# Mutations in a minibinder directed at a Clostridium colicin immunity protein

A phenylalanine, with a tyrosine beside it, marks the binding site on the target, a colicin immunity protein from Clostridium. Aliphatic side chains and several aspartates surround this aromatic pair, and a 94-residue minibinder lays its first helix across them. All structures and binding effects described here are computed, not measured.

Target sequence: MNNKLSREELIDLVNIIMNSGVDSKTGKEYTDSEVIRMVQIFESNITSPDGSDLIFYPDLCGLKIDASAEEIVDAGLNYKAGENN

Starting binder sequence: SQREKNQKAELKLQIALLKQQASKIILAKGGVTLEESLSPDSPLVKEVLNDPEMAERKADVKEAAKEAGYNEEETKELLKEGIREAAEEVYLAQ

The two are predicted to dock like this:
Amino acid sequence: MNNKLSREELIDLVNIIMNSGVDSKTGKEYTDSEVIRMVQIFESNITSPDGSDLIFYPDLCGLKIDASAEEIVDAGLNYKAGENN
Amino acid sequence: SQREKNQKAELKLQIALLKQQASKIILAKGGVTLEESLSPDSPLVKEVLNDPEMAERKADVKEAAKEAGYNEEETKELLKEGIREAAEEVYLAQ
Repeated sequence: MNNKLSREELIDLVNIIMNSGVDSKTGKEYTDSEVIRMVQIFESNITSPDGSDLIFYPDLCGLKIDASAEEIVDAGLNYKAGENN
Repeated sequence: SQREKNQKAELKLQIALLKQQASKIILAKGGVTLEESLSPDSPLVKEVLNDPEMAERKADVKEAAKEAGYNEEETKELLKEGIREAAEEVYLAQ
């Protein structure tokens, strides 16, 4: 998969992944294969070496354990954009 | 708690990955009968569970299950049921 997704699309993806494959806005349940692909798409769209750990282990990646999907995506997209401080 | 939610989501993902690997092994062995797909204790499920190509997926499921609070016996049942589900899916598709 080589599709580039917008920030908002990535946020939607992460929300679905975090909610065990269920889109809370629509109630749609995604198949196992779809969720696996969503994780792969997320990882391919971010620059952070942490990958899916940003989603499942945010506290190991410098985020709060209750990091929002927005915070997770921004951490993934802006890995090198944030200089120290 | 959010940690519990995260661990359950990861466990579901790891079981899904286990099922993908199990499906590959089942197809390589020539598929599955209805009877074999009905029980987590069937000879097919046992054979797949012990296949060396499952080792990585089993390890990842065991780790995720432990993090999600499952004991060893519950984890063994999760592995067997995941493989049974993969067998059922292969049966229905063949």

Each mutant is made from the current lead, initially the starting binder, and is compared with it. All mutations are in the binder.

## A16W and K19Q

The pair A16W and K19Q is likely to be detrimental to binding. In the first helix of the current lead, Ala16 rests against target Asp32 and Ile36, while Lys19 grazes Asp32. The mutant cannot be placed reliably on the target. Tryptophan may be too bulky, and glutamine removes a positive charge near an aspartate, but the effects cannot be separated.

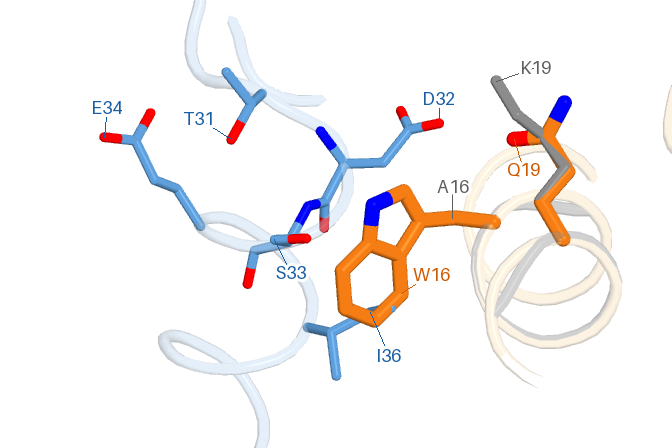
A16W and K19Q laid onto the earlier design's pose near target Asp32 and Ile36, with old side chains in gray, new ones in orange and target residues in blue. Dashes in these pictures mark polar contacts in a single prediction; the description keeps to bonds found in a majority of the models.

## Q2N and Q20L

Under Q2N and Q20L, the interface is predicted to weaken. Binder Gln2, at the start of the first helix, brushes target Met18, Ile65 and Asp66, and Gln20 lies against target Ile36. Leucine might seem a natural partner for isoleucine, yet no dependable binding mode emerges. The loss could stem from the shorter amide, the leucine or both.

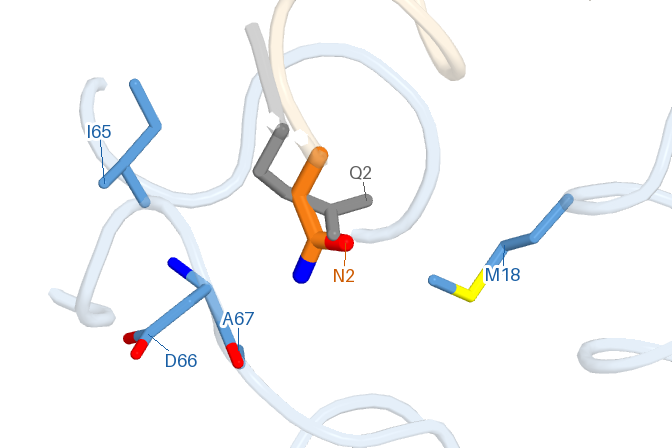
Q2N beside target Met18, Ile65 and Asp66.

## E10I

The E10I mutant's modelled grip on the target is looser than before. Binder Glu10 lies along target Phe56 and Tyr57 and hydrogen-bonds to the tyrosine. Isoleucine cannot make that bond, and the mutant's position on the target becomes uncertain. This suggests that hydrophobic contact alone is insufficient here.

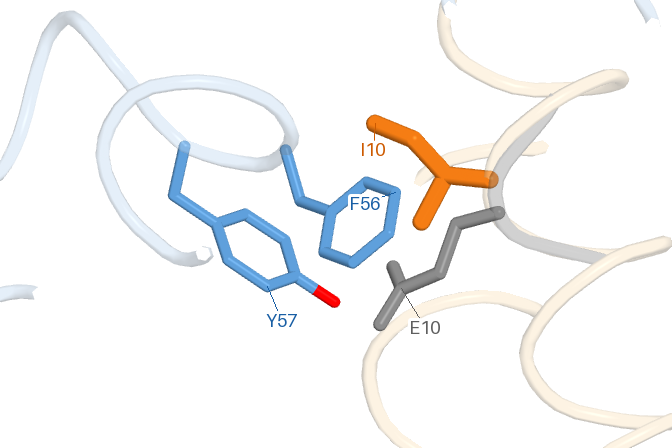
E10I beside target Phe56 and Tyr57.

## R3N and K19G

For R3N with K19G, the computed verdict is unfavorable. Binder Arg3 forms a salt bridge with target Asp59 and leans on Ile65, while Lys19 sits at the edge of Asp32. The mutant has no well-defined placement. Losing positive charges near aspartates is a plausible cause, as is glycine's tendency to loosen a helix, but neither mutation is tested alone.

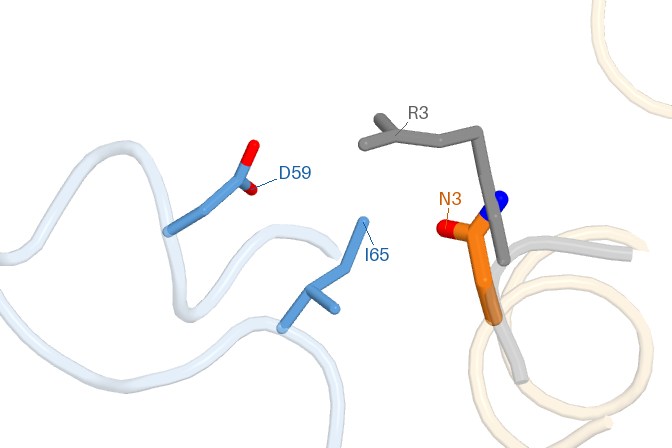
R3N beside target Asp59 and Ile65.

## E10V and L17T

Together, E10V and L17T are expected to impair binding relative to the current lead. Valine cannot reproduce the hydrogen bond from binder Glu10 to target Tyr57, and threonine offers target Ile36 less nonpolar surface than Leu17 does. No convincing complex is obtained. The result agrees with E10I, although threonine may share the blame.

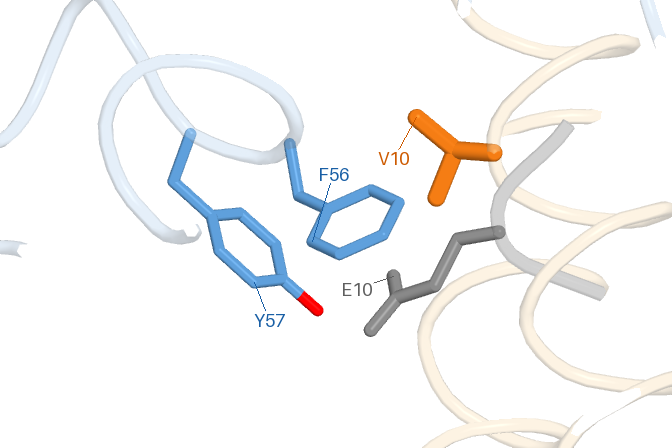
E10V beside target Phe56 and Tyr57.

## E10P

With E10P, the predicted interface becomes much weaker. The contacts of binder Glu10 with target Phe56 and Tyr57 give way to an unresolved binding mode. Proline lacks a polar tip and also interrupts backbone hydrogen bonding, so it probably distorts the helix that carries most of the interface.

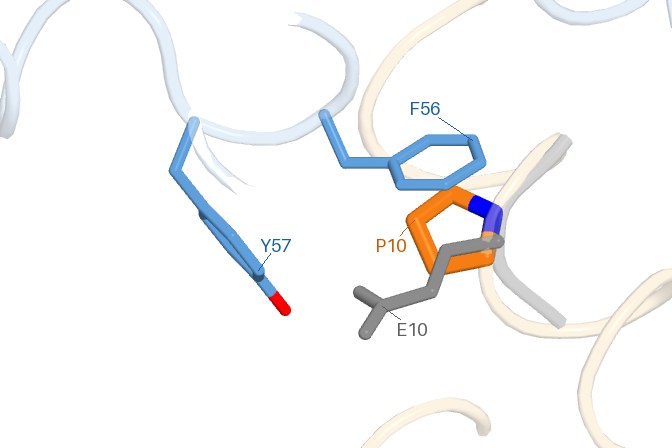
E10P laid onto the earlier design's pose, beside target Phe56 and Tyr57.

## L13Y

The L13Y mutant is predicted to hold the target far more tightly. Binder Leu13, midway along the first helix, meets target Ile36, Val39 and Phe56. Tyrosine keeps the same partners, and its broad ring probably fills this hydrophobic patch more completely.

Neighboring contacts also shift. Binder Ala9 gains contact with target Met18, and Lys19 settles against Asp32. Binder Lys12 trades a hydrogen bond to the backbone of target Ser20 for a salt bridge with Asp32. This mutant becomes the current lead.

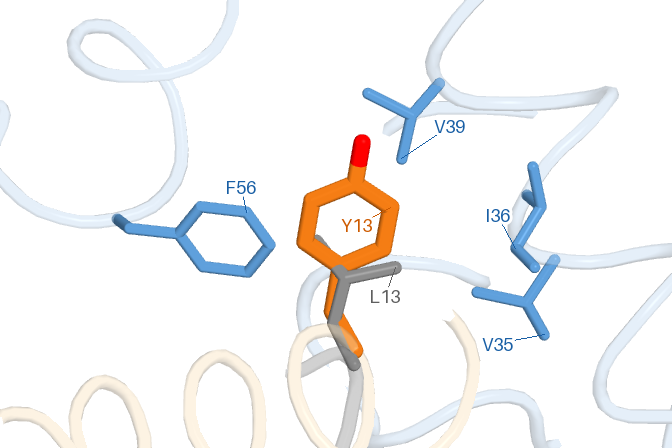
L13Y among target Val35, Ile36, Val39 and Phe56.

## Q20I

The modelled effect of Q20I on binding is unfavorable. Both glutamine and isoleucine at binder position 20 touch target Ile36, so the contacts do not explain the decline. As in the earlier mutant containing Q20L, added hydrophobicity brings no evident benefit, and Gln20 is retained.

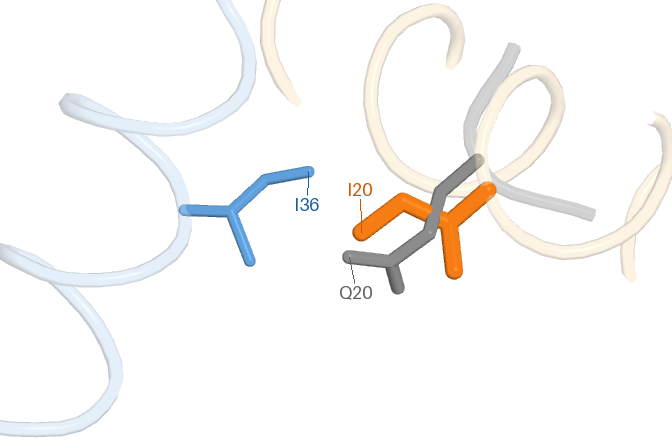
Q20I beside target Ile36.

## E67V

E67V is likely to be neutral for binding. Glu67, in the binder's fourth helix, hydrogen-bonds to target Tyr57, whereas valine makes no lasting contact with the target. Binder Gln2 also loses its contact with target Ile65. These interactions appear dispensable, perhaps because Glu10 still engages Tyr57. The mutation is not carried forward.

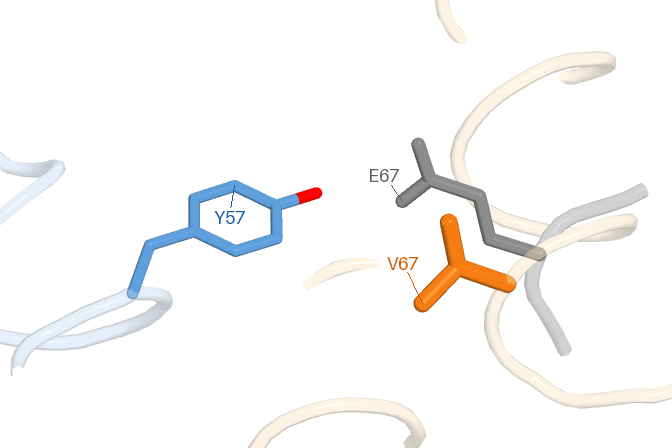
E67V near target Tyr57.

## A9V and A16S

Under A9V and A16S, the computed interface weakens sharply. Binder Ala9 fits against target Met18 and Phe56, and Ala16 against Asp32 and Ile36. The mutant finds no reliable seat. Branched valine may crowd the first site, and serine may be too polar for the second. Both also favor helices less than alanine does, and their contributions remain unresolved.

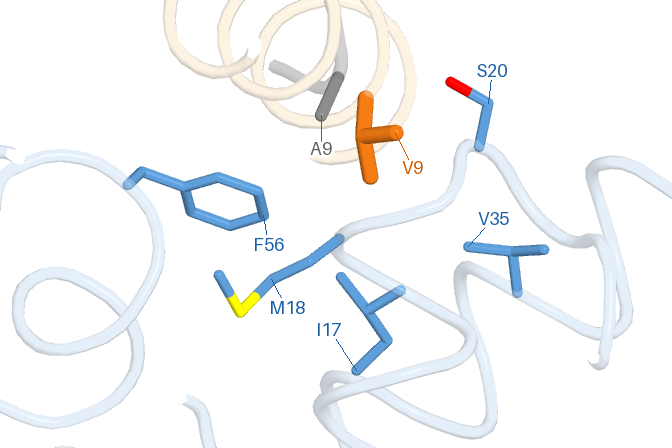
A9V among target Ile17, Met18, Ser20, Val35 and Phe56.

## K8L and Q14E

With K8L and Q14E, the predicted grip is about as tight as before. Binder position 8 only skims target Ser20, whether as lysine or leucine, and position 14 makes no persistent contact in either form. Both lie in the first helix but outside the core of the interface, which probably explains their tolerance. Neither mutation is kept.

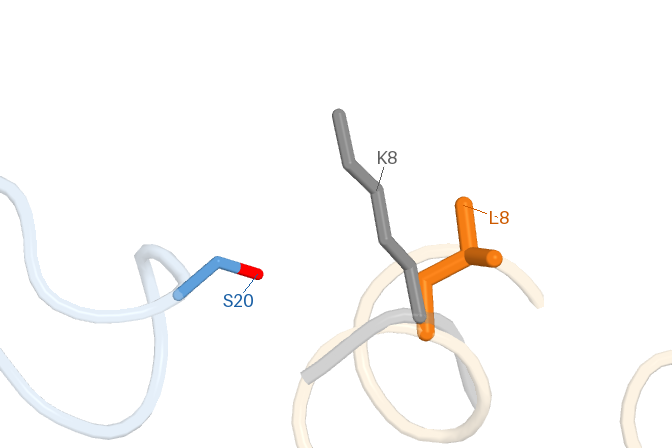
K8L near target Ser20.

## Q2E and Y13L

For Q2E with Y13L, the computed verdict is strongly unfavorable. In the current lead, Gln2 touches target Ile65 and Asp66, and Tyr13 covers Ile36, Val39 and Phe56. The mutant's binding mode is uncertain. Restoring leucine reverses a large predicted gain and could account for much of the loss. Glutamate may add repulsion from Asp66, though that effect is not isolated.

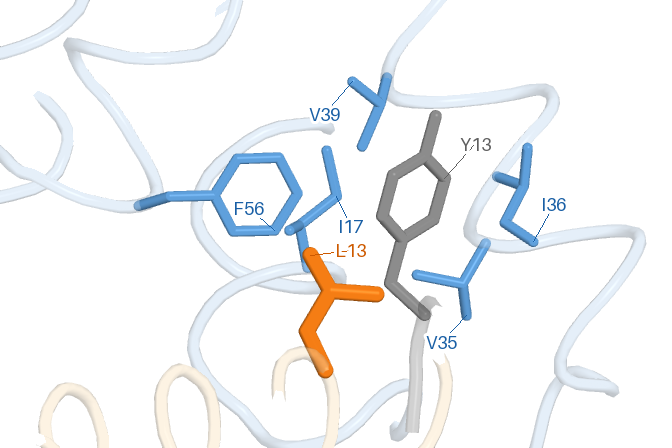
Y13L among target Ile17, Val35, Ile36, Val39 and Phe56.

## Q2N and A9M

The combination of Q2N and A9M is expected to be highly detrimental to binding. Asparagine shortens the side chain that reaches target Ile65 and Asp66, while methionine adds bulk where Ala9 meets target Met18 and Phe56. No trustworthy arrangement of the complex results. Crowding at position 9 is plausible, but Q2N also appears in an earlier weakened mutant and may contribute.

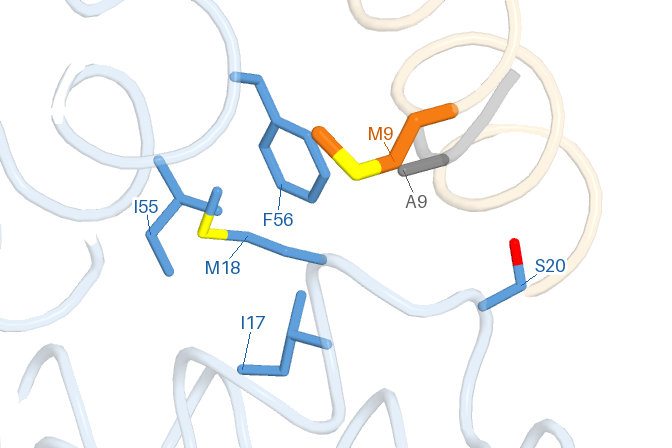
A9M among target Ile17, Met18, Ser20, Ile55 and Phe56.

## A9L

Under A9L alone, the modelled interface becomes far weaker. Leucine keeps alanine's contacts with target Met18 and Phe56 and extends to Ser20. Elsewhere, binder Glu10 loses its hydrogen bond to target Tyr57, and Lys19 parts from Asp32. Binder Glu85 also moves away from the like-charged Asp32, but any relief is evidently insufficient. The larger side chain seems to shift the binder out of its close fit.

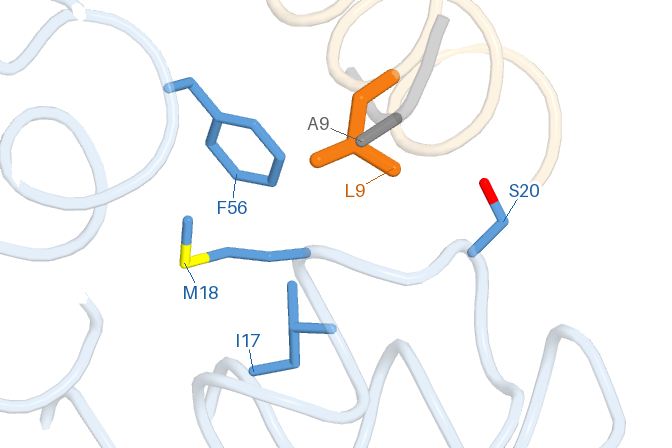
A9L among target Ile17, Met18, Ser20 and Phe56.

## A9R

The A9R mutant's expected hold on the target is looser than that of the current lead. Arginine retains contact with target Met18 and Phe56 and adds a hydrogen bond to the Met18 backbone. Binder Asn6 also gains one to the backbone of target Ile65.

However, the salt bridges from binder Arg3 to target Asp59 and from Lys12 to Asp32 disappear, along with the bond from Glu67 to Tyr57. The new bonds may explain why arginine costs less than leucine, but every enlargement tried at position 9 is consistent with limited room. Ala9 stays.

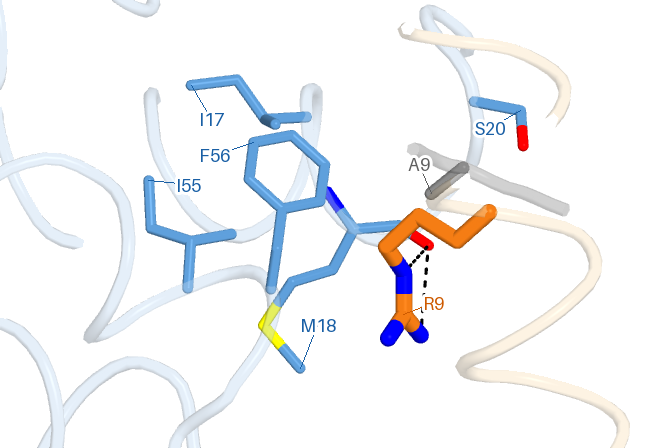
A9R among target Ile17, Met18, Ser20, Ile55 and Phe56.

## E4I and E10K

For E4I with E10K, the predicted verdict is strongly favorable. Binder position 4 has no stable target contact before or after. Lys10, like the glutamate it replaces, lies along target Phe56 and Tyr57 and hydrogen-bonds to the tyrosine, which isoleucine, valine and proline cannot do.

These unchanged partners do not explain the gain. Lysine may interact favorably with the aromatic rings, and removing both glutamates may suit an acidic target surface. Neither mutation can be credited alone, and both are carried forward.

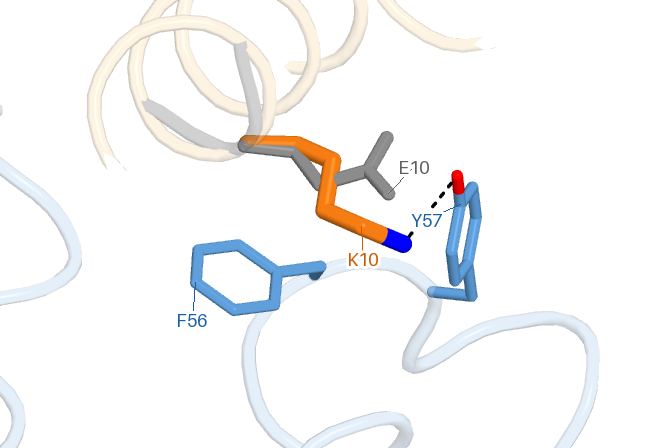
E10K beside target Phe56 and Tyr57.

## What the predictions favor at this site

The best design overall carries E4I, E10K and L13Y. It is predicted to bind far better than the starting binder, with a confidently modelled interface.

Final binder sequence: SQRIKNQKAKLKYQIALLKQQASKIILAKGGVTLEESLSPDSPLVKEVLNDPEMAERKADVKEAAKEAGYNEEETKELLKEGIREAAEEVYLAQ

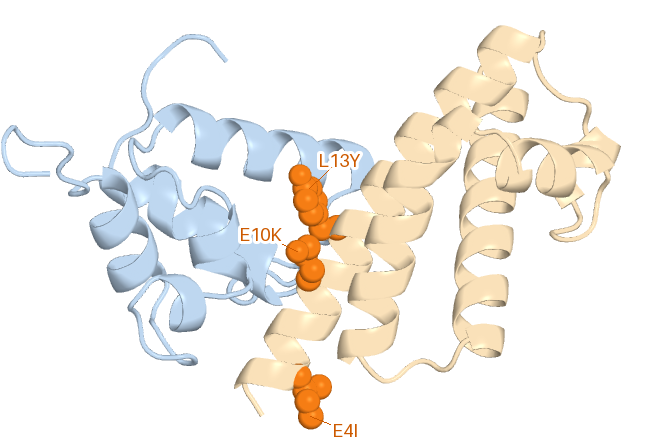
The final complex, with the target in pale blue, the binder in pale orange and side chains that differ from the start as orange spheres.

The predictions favor an intact first helix with a large aromatic residue, Tyr13, over target Ile36, Val39 and Phe56. Position 9 does best as alanine, close against target Met18 and Phe56. Position 10 appears to need a long side chain with a polar tip that reaches target Tyr57, and the best design uses lysine. Binder Ala16, Leu17 and Gln20 complete the cover of target Ile36, although only position 20 is tested alone.

Around this core, the models place positive charges against the target's aspartates: Arg3 at Asp59, and Lys12 and Lys19 at Asp32. Binder Glu85 and Glu89 remain near Asp32, a possible source of repulsion that no mutation tests directly. Positions 8, 14 and 67 tolerate the substitutions tried, without gain.

The computed results argue against enlarging Ala9, returning Tyr13 to leucine, placing proline or a branched hydrophobic residue at position 10, and replacing Gln20 with isoleucine. A new local contact is of little predicted value if it displaces the interactions along the rest of the helix.